Side-chain replacements in a minibinder against FlgB

The starting design was a helical minibinder of 79 residues, modelled with its first and third helices lying against the flagellar basal body rod protein FlgB from Nocardioides. All structures and effects on binding described here were computed, so they are plausible estimates rather than measurements.

Target sequence: MSFAVSDAVSEVLHTALNGLTMRQNVTANNIANIDTPNFRASSIDFETSLREAIDSGQVTDNATPSIDVTTTPTDTPVGANNNNVDLRKEEVAMIQTQYQYQVLGQAISNHYQLMQSAAVM

Starting binder sequence: VRRQIRQFRRIIRRMRRTVPEEVAETLEELSGEVFDAADRAADEMGPGASLDAQEILLLKLAVGLAAAFAEAFARRARQ

The two are predicted to dock like this:
Amino acid sequence: MSFAVSDAVSEVLHTALNGLTMRQNVTANNIANIDTPNFRASSIDFETSLREAIDSGQVTDNATPSIDVTTTPTDTPVGANNNNVDLRKEEVAMIQTQYQYQVLGQAISNHYQLMQSAAVM
Amino acid sequence: VRRQIRQFRRIIRRMRRTVPEEVAETLEELSGEVFDAADRAADEMGPGASLDAQEILLLKLAVGLAAAFAEAFARRARQ
């Protein structure tokens, strides 16, 4: 039984959940500042980095995959307050995140089912 | 492993009914590619696949679906 692969899978799933939580927090902060003069919205980018790490074999070769969850400023044009929050973009991000949580929840459930099967034999 | 793939299909079918139509069409296209790849990998593994291989397959499927959501919503936002 290889615990190295199981541990790497668990770390990737936890990293993805952390990325979604961070995005939810950043999105909420952007919305809370929709009327703040000179405010600059930020976004979270992790899905592309996550796919690349898995496709390049980092998960299979590394028990501790190196996946970056980074906050970057958005390029949304500023409005009247020199504030670049776009409420529609932020609402779309919240909806997307809700669906992604459900997919990752199923992935975590499947991970535990496989681990439970290995333990019982 | 095929049971777990079916569980993801069920979830995607449910989600497809609740997202805007433009997102649903793109999601069906992109998720279909991800599911096709997972099915091919499952066929290649056969009935004696190690748990390690099964875990990696399912991880790739889950991440691919999460990325498909990101792309589907990104395309909607640009329209």

The binder's first helix ran along the target helix that carries Tyr99, Gln102, Val103, Gln106 and Asn110. Its third helix covered more ground. Toward one end, binder Leu59 and Val63 met a hydrophobic patch that included target Val9, Val12, Leu50 and Ile54. Toward the other, binder Phe69 and Phe73 lay against target Tyr99 and its neighbors. Each variant was made from the best design so far, called the parent, and its replacements were carried forward only if it outranked that parent.

V19T, in the loop after the first helix, was predicted to diminish binding greatly. Binder Val19 had rested on target Tyr99, and the variant could not be placed on the target with confidence. Threonine resembles valine in shape but trades a methyl group for a hydroxyl, which suggests that nonpolar character mattered beside this ring.

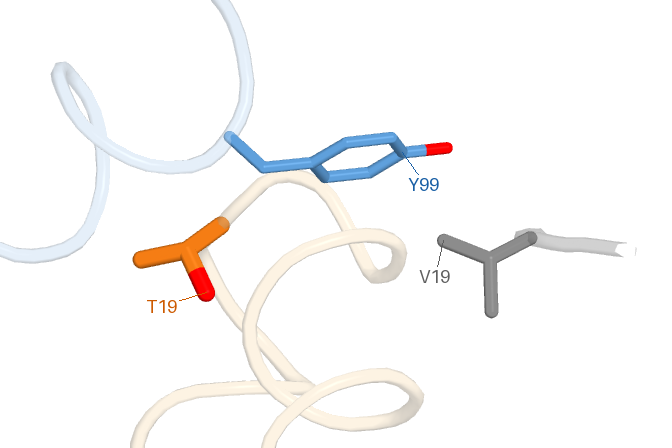
V19T laid onto the parent's pose near target Tyr99, with the old side chain gray, the new one orange and the target blue. In every panel, a dashed line is a polar contact in that particular model; the text goes by what most predictions agree on, which may be fewer bonds.

A67E, in the third helix, came out ahead in the prediction and became the parent. The binder's alanine had only grazed target Arg51, whereas glutamate reached it and formed a salt bridge. This pairing of opposite charges probably explains the gain, although binder Gln7 also acquired a hydrogen bond to target Gln113, and binder Gln54 met target Leu114.

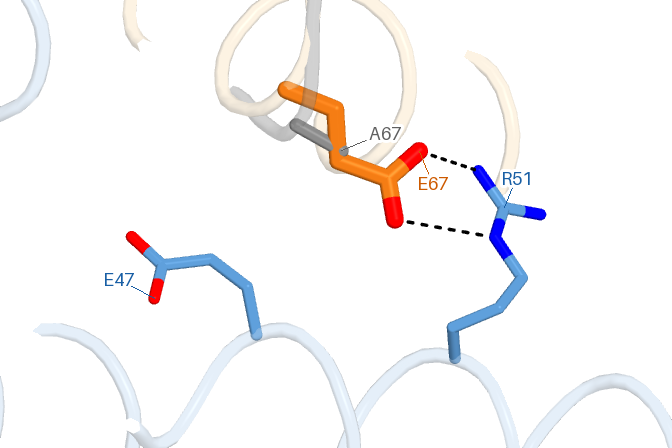
A67E with target Glu47 and Arg51.

The variant F8I + I11V + F69W was computed to be unfavorable. In the first helix, Ile8 kept contact with target Gln106 but lost Ala107, while Val11 retained the partners of isoleucine. In the third, the larger Trp69 stayed on target Tyr99 but left Val103. Poorer packing is a reasonable reading, though the cost cannot be assigned to any one replacement.

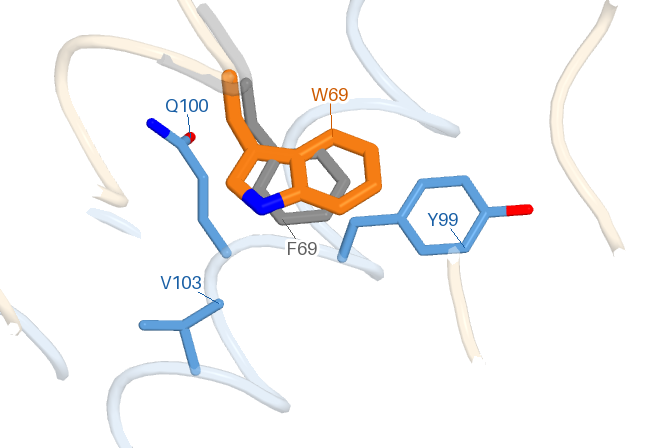
F69W with target Tyr99, Gln100 and Val103.

With Q4L + Q54L + I56Y, the design came out behind in the prediction. Binder Leu4 still touched target Asn110 but lacked the amide that had bonded to Gln113, and nearby binder Gln7 traded its hydrogen bonds for one to Asn110. In the third helix, Leu54 stayed on target Leu114, while Tyr56 kept target Val59 and Thr60 but lost Val5. The contacts did not single out a cause.

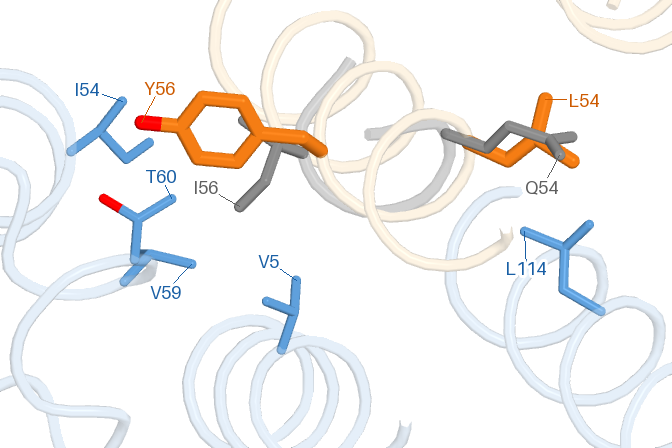
I56Y and Q54L with target Val5, Ile54, Val59, Thr60 and Leu114.

V19M left predicted binding about where it was, and the parent stayed. Methionine lay against target Tyr99 as valine had. Set beside the threonine result, this suggests that the loop position was more sensitive to polarity than to the length or branching of its side chain.

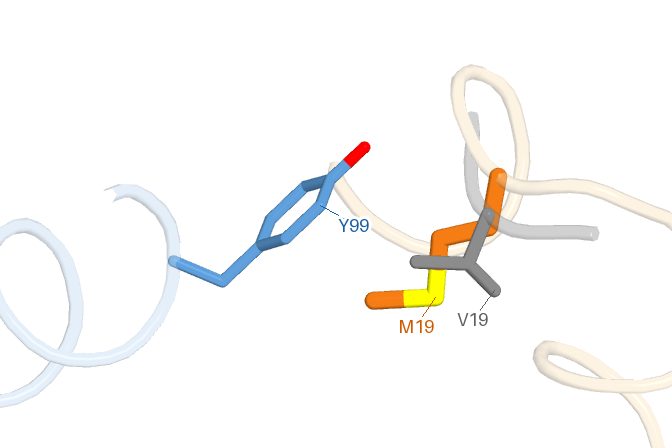
V19M beside target Tyr99.

Q4K + I11L + L59P was computed to be strongly unfavorable, and no reliable binding arrangement emerged. In the parent, Gln4 and Ile11 had contributed to the first helix's contacts, and Leu59 had nestled among target Val12, Leu13, Ile54 and Val59. Proline is the natural suspect, since it offers less hydrophobic reach and cannot donate the backbone hydrogen bond that a helix needs, but it was not tested alone.

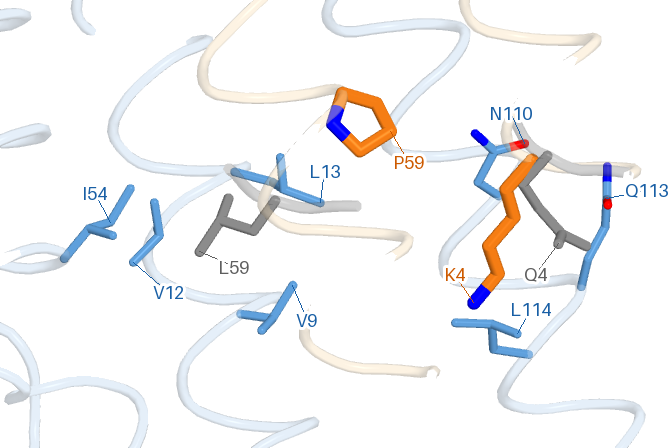
L59P and Q4K laid onto the parent's pose, with target Val9, Val12, Leu13, Ile54, Asn110 and Gln113.

The prediction for Q4F + V63E + Q79R was essentially unchanged. Binder Phe4 exchanged a hydrogen bond to target Gln113 for packing against Leu114, and binder Gln7 lost its hydrogen bonds. In the third helix, Glu63 kept valine's contacts with target Leu50 and Ile54 and added Arg51, while the terminal Arg79 found no lasting partner. Either the gains offset the losses, or those hydrogen bonds were worth little.

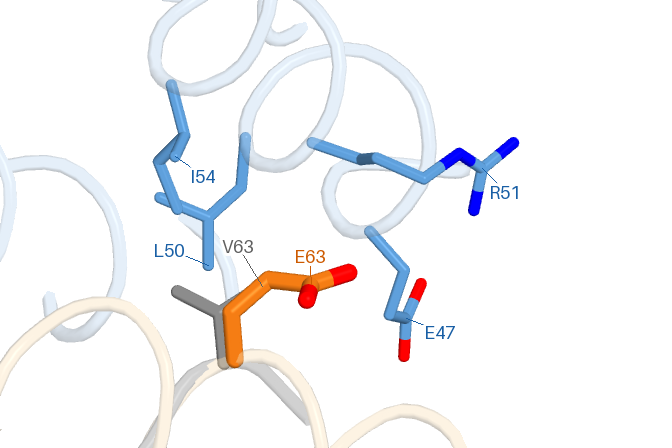
V63E with target Glu47, Leu50, Arg51 and Ile54.

A70R, in the third helix, was predicted to boost binding and joined A67E in the parent. Alanine had scarcely reached target Gln96 and Gln100. Arginine lay along target Gln96 and Glu47 and formed salt bridges with Asp45 and Glu47. It also approached the positive charge of target Arg23, but attraction to the acidic pair apparently outweighed that repulsion.

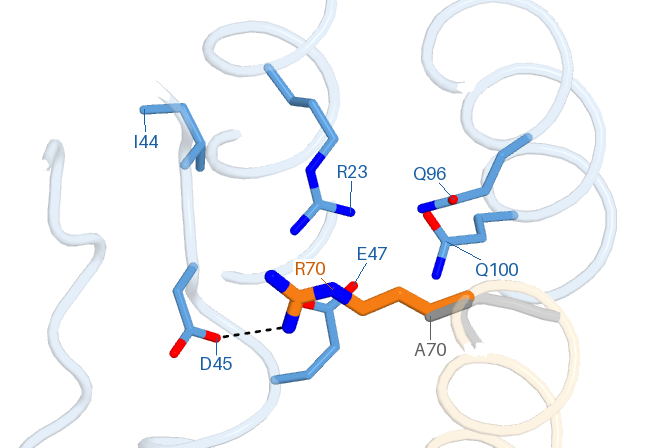
A70R with target Arg23, Asp45, Glu47 and Gln96.

R70L came out far behind in the prediction, so arginine was retained. Leucine still touched target Glu47, but the salt bridges and the contact with Gln96 disappeared. A nonpolar side chain can shield a carboxylate from water without offering anything in return. The result suggests that arginine's charge and reach, rather than added bulk alone, had made it useful.

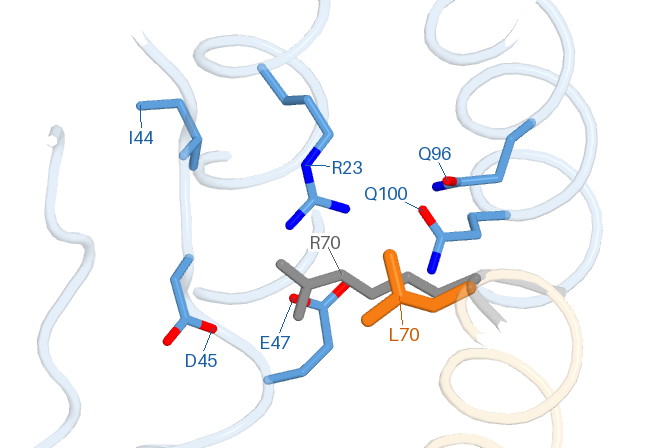
R70L with target Arg23, Asp45, Glu47 and Gln96.

A66L, one helical turn earlier, was computed to be roughly neutral and was not kept. Leucine preserved the backbone hydrogen bond to target Gln100 and added side-chain packing against Gln100 and Val103. There was evidently room for it, but extra contact did not by itself improve the ranking.

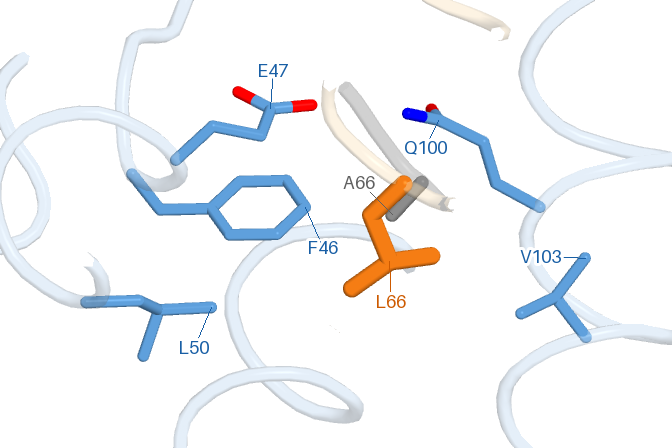
A66L with target Phe46, Glu47, Leu50, Gln100 and Val103.

I11L + A66L + R76Y was computed to be favorable, and all three replacements passed into the parent. Binder Leu11 lay on target Gln106 as isoleucine had, and binder Leu66 again met Gln100 and Val103. Near the end of the third helix, where Arg76 had lacked a consistent partner, Tyr76 leaned on target Val92 and made a backbone hydrogen bond with Arg88. Since A66L alone had been neutral, this extension of the interface is an appealing explanation, but I11L or the combination could also have been responsible.

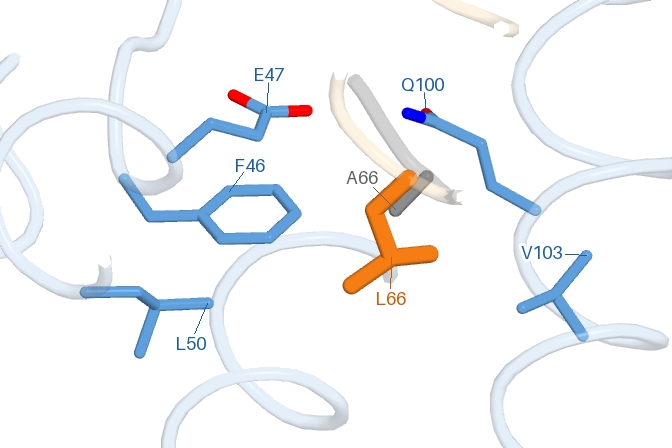
A66L in the combined variant, with target Phe46, Glu47, Leu50, Gln100 and Val103.

F69V made no appreciable difference to predicted binding. The smaller side chain gave up target Tyr99 and Val103 and touched Gln100 instead, while binder Leu11 shifted from target Gln106 to Gln102 and Val103. The aromatic ring therefore seemed dispensable in this parent, perhaps because other binder residues still covered the same surface.

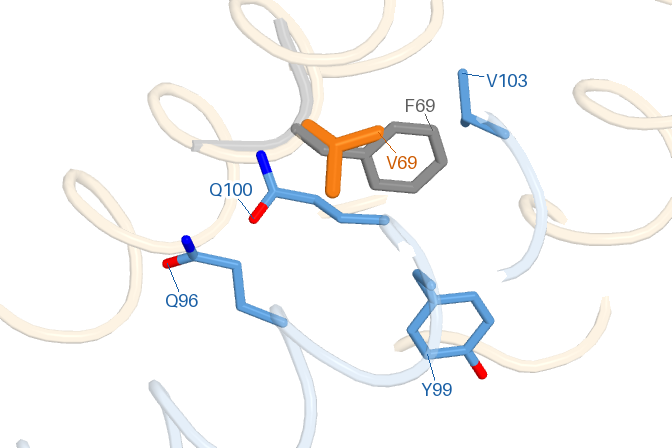
F69V with target Gln96, Tyr99, Gln100 and Val103.

F8Y + L11R + E55T came out level with the parent in the prediction. In the first helix, Tyr8 kept the ring's packing and added a hydrogen bond to the backbone of target Ala107, while Arg11 bonded to target Gln106 instead of packing against it. In the third, Thr55 lost glutamate's contacts with target His111 and Leu114 and met Val5 and Val9. These positions appeared to accept other interactions, although opposing effects may have cancelled.

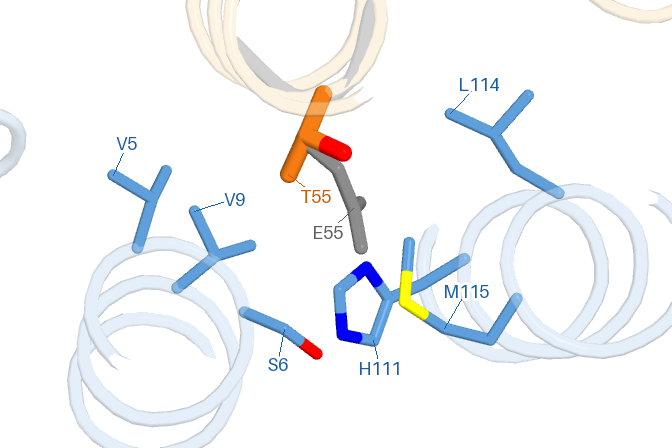
E55T with target Val5, Val9, His111 and Leu114.

The combination D52H + I56M + L66Y, all in the third helix, was predicted to diminish binding sharply. His52 stayed on target Val5, and Met56 moved from target Val5 and Thr60 to Val59. Tyr66 reached in among target Leu20, Phe46 and Leu104 and formed hydrogen bonds with Arg23 and Glu47. Meanwhile, binder Arg70 lost its salt bridge to target Asp45, and binder Leu65 left target Val103. The bulky tyrosine may have disturbed the neighboring charge network despite its many contacts, though its effect was not isolated.

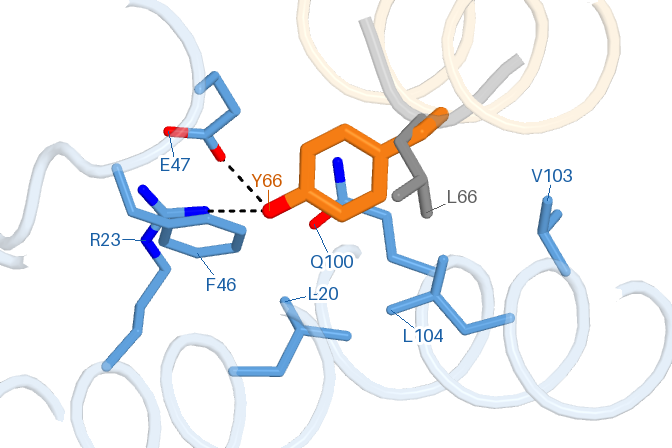
L66Y with target Leu20, Arg23, Phe46, Glu47, Gln100 and Leu104.

V19M, tried on the newer parent, was computed to have little effect. The binder's loop kept its contact with target Tyr99, while binder Met15 and Ala77 lost their contacts with target Val103 and Lys89, respectively. Methionine was thus an acceptable substitute in both backgrounds, without an advantage in either.

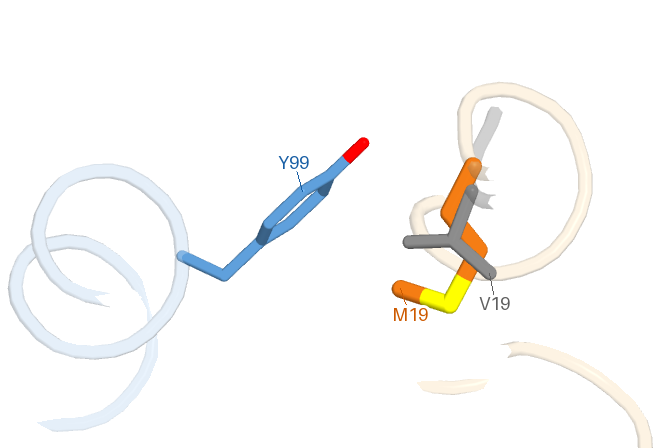
V19M in the newer parent, beside target Tyr99.

L11A + L58D + A62P fell far behind in the prediction, which yielded no trustworthy placement of the binder. Alanine shortened the side chain that had met target Gln106, and aspartate put a charge where leucine had rested on target Leu114. Proline entered the middle of the third helix, where Ala62 had lightly brushed target Val103 and Ala107. Lost hydrophobic packing and a distorted helix were both plausible causes.

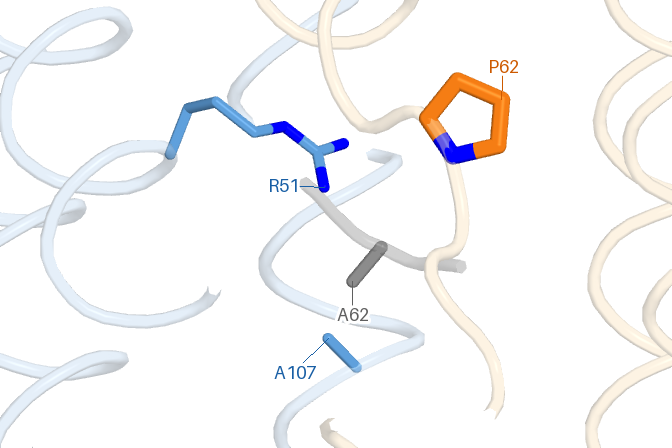
A62P laid onto the parent's pose, with target Arg51 and Ala107.

For E55N + A62T + L65M, predicted binding held about steady. Binder Asn55 preserved both the hydrogen bond to target His111 and the contact with Leu114, suggesting that a negative charge was unnecessary there. Farther along the third helix, Thr62 settled against target Ala107, while Met65 made only glancing contact with target Val103.

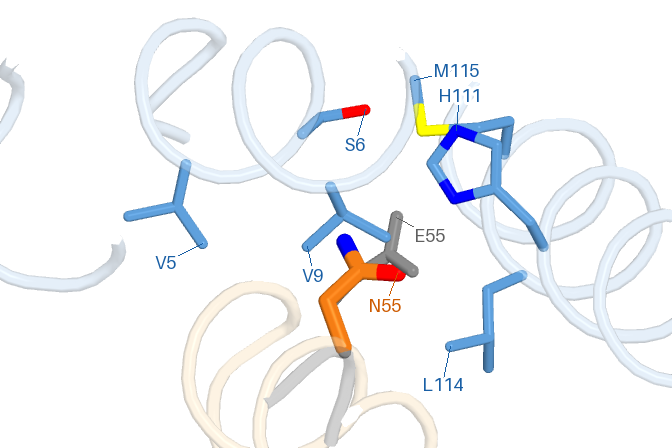
E55N with target Val5, Ser6, Val9, His111 and Leu114.

I56M + L66V + F69Q was computed to be neither favorable nor unfavorable. Binder Met56 again moved to target Val59, so that shift need not be costly. Binder Val66 retained leucine's interactions and also touched target Phe46, Glu47 and Leu104, with the salt bridges of binder Arg70 intact. Binder Gln69 lay against target Tyr99 and Gln100 and bonded to the Tyr99 backbone. This made I56M a less likely cause of the earlier loss with D52H + I56M + L66Y.

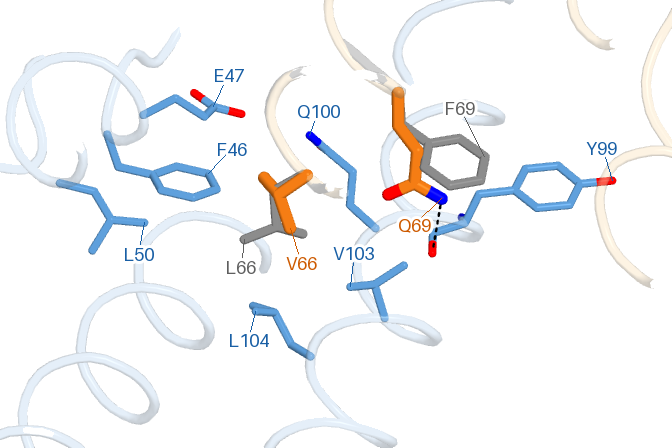
L66V and F69Q with target Phe46, Glu47, Tyr99, Gln100, Val103 and Leu104.

Q7R, in the first helix, came out about even with the parent in the prediction and was not adopted. Arginine formed a hydrogen bond with target Gln113 just as glutamine had. That partner is neutral, which may be why the added positive charge brought no benefit.

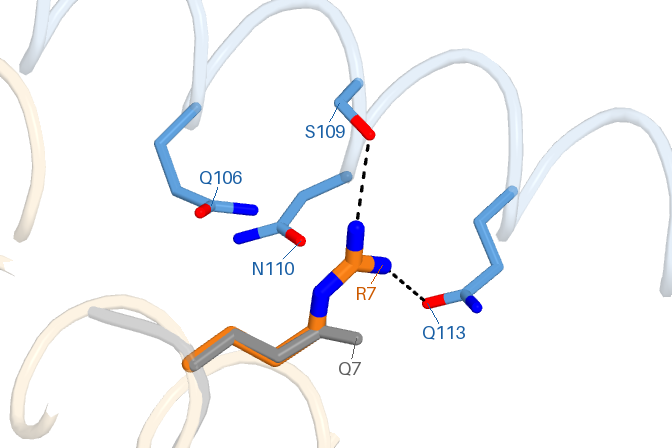
Q7R with target Gln106, Ser109, Asn110 and Gln113.

The best design overall carried I11L + A66L + A67E + A70R + R76Y. It came out far ahead of the starting design in the prediction, and its interface was modelled with confidence.

Final binder sequence: VRRQIRQFRRLIRRMRRTVPEEVAETLEELSGEVFDAADRAADEMGPGASLDAQEILLLKLAVGLLEAFREAFARYARQ

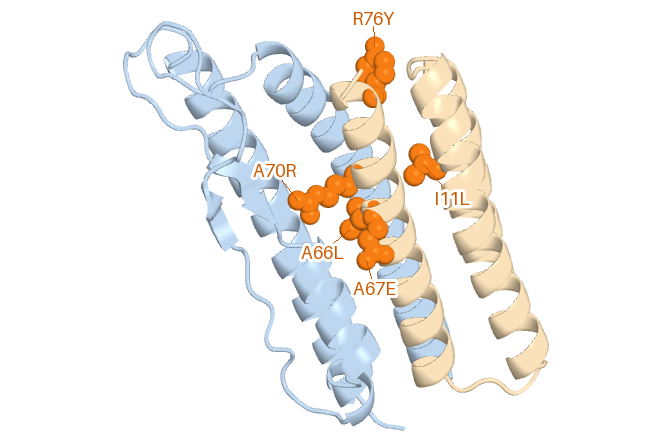
The whole final complex, with the target pale blue, the binder pale orange and the side chains that differ from the start as orange spheres.

Taken together, the predictions favored a helical binder with a hydrophobic face and well-placed charges. The clearest gains came from glutamate at binder position 67, opposite target Arg51, and arginine at 70, opposite target Asp45 and Glu47. Nonpolar packing came from binder Leu59 and Val63 around target Ile54, binder Leu58 on target Leu114, binder Phe8 on target Gln106 and Ala107, and binder Met15, Val19 and Phe73 around target Tyr99, though most of these were not varied alone. Position 19 accepted either valine or methionine. Tyrosine at 76, reaching target Val92, was favored in company with leucines at 11 and 66, while binder positions 7, 55 and 69 tolerated quite different side chains.

The predictions argued most directly against polar threonine at binder position 19 and against exchanging the arginine at 70 for leucine. On the weaker evidence of combined replacements, they also discouraged proline within the third helix, aspartate at 58, and tyrosine at 66, where alanine, valine and leucine all fitted. Added contacts alone were a poor guide, and the favored designs kept their hydrophobic face while giving the target's charged residues oppositely charged partners.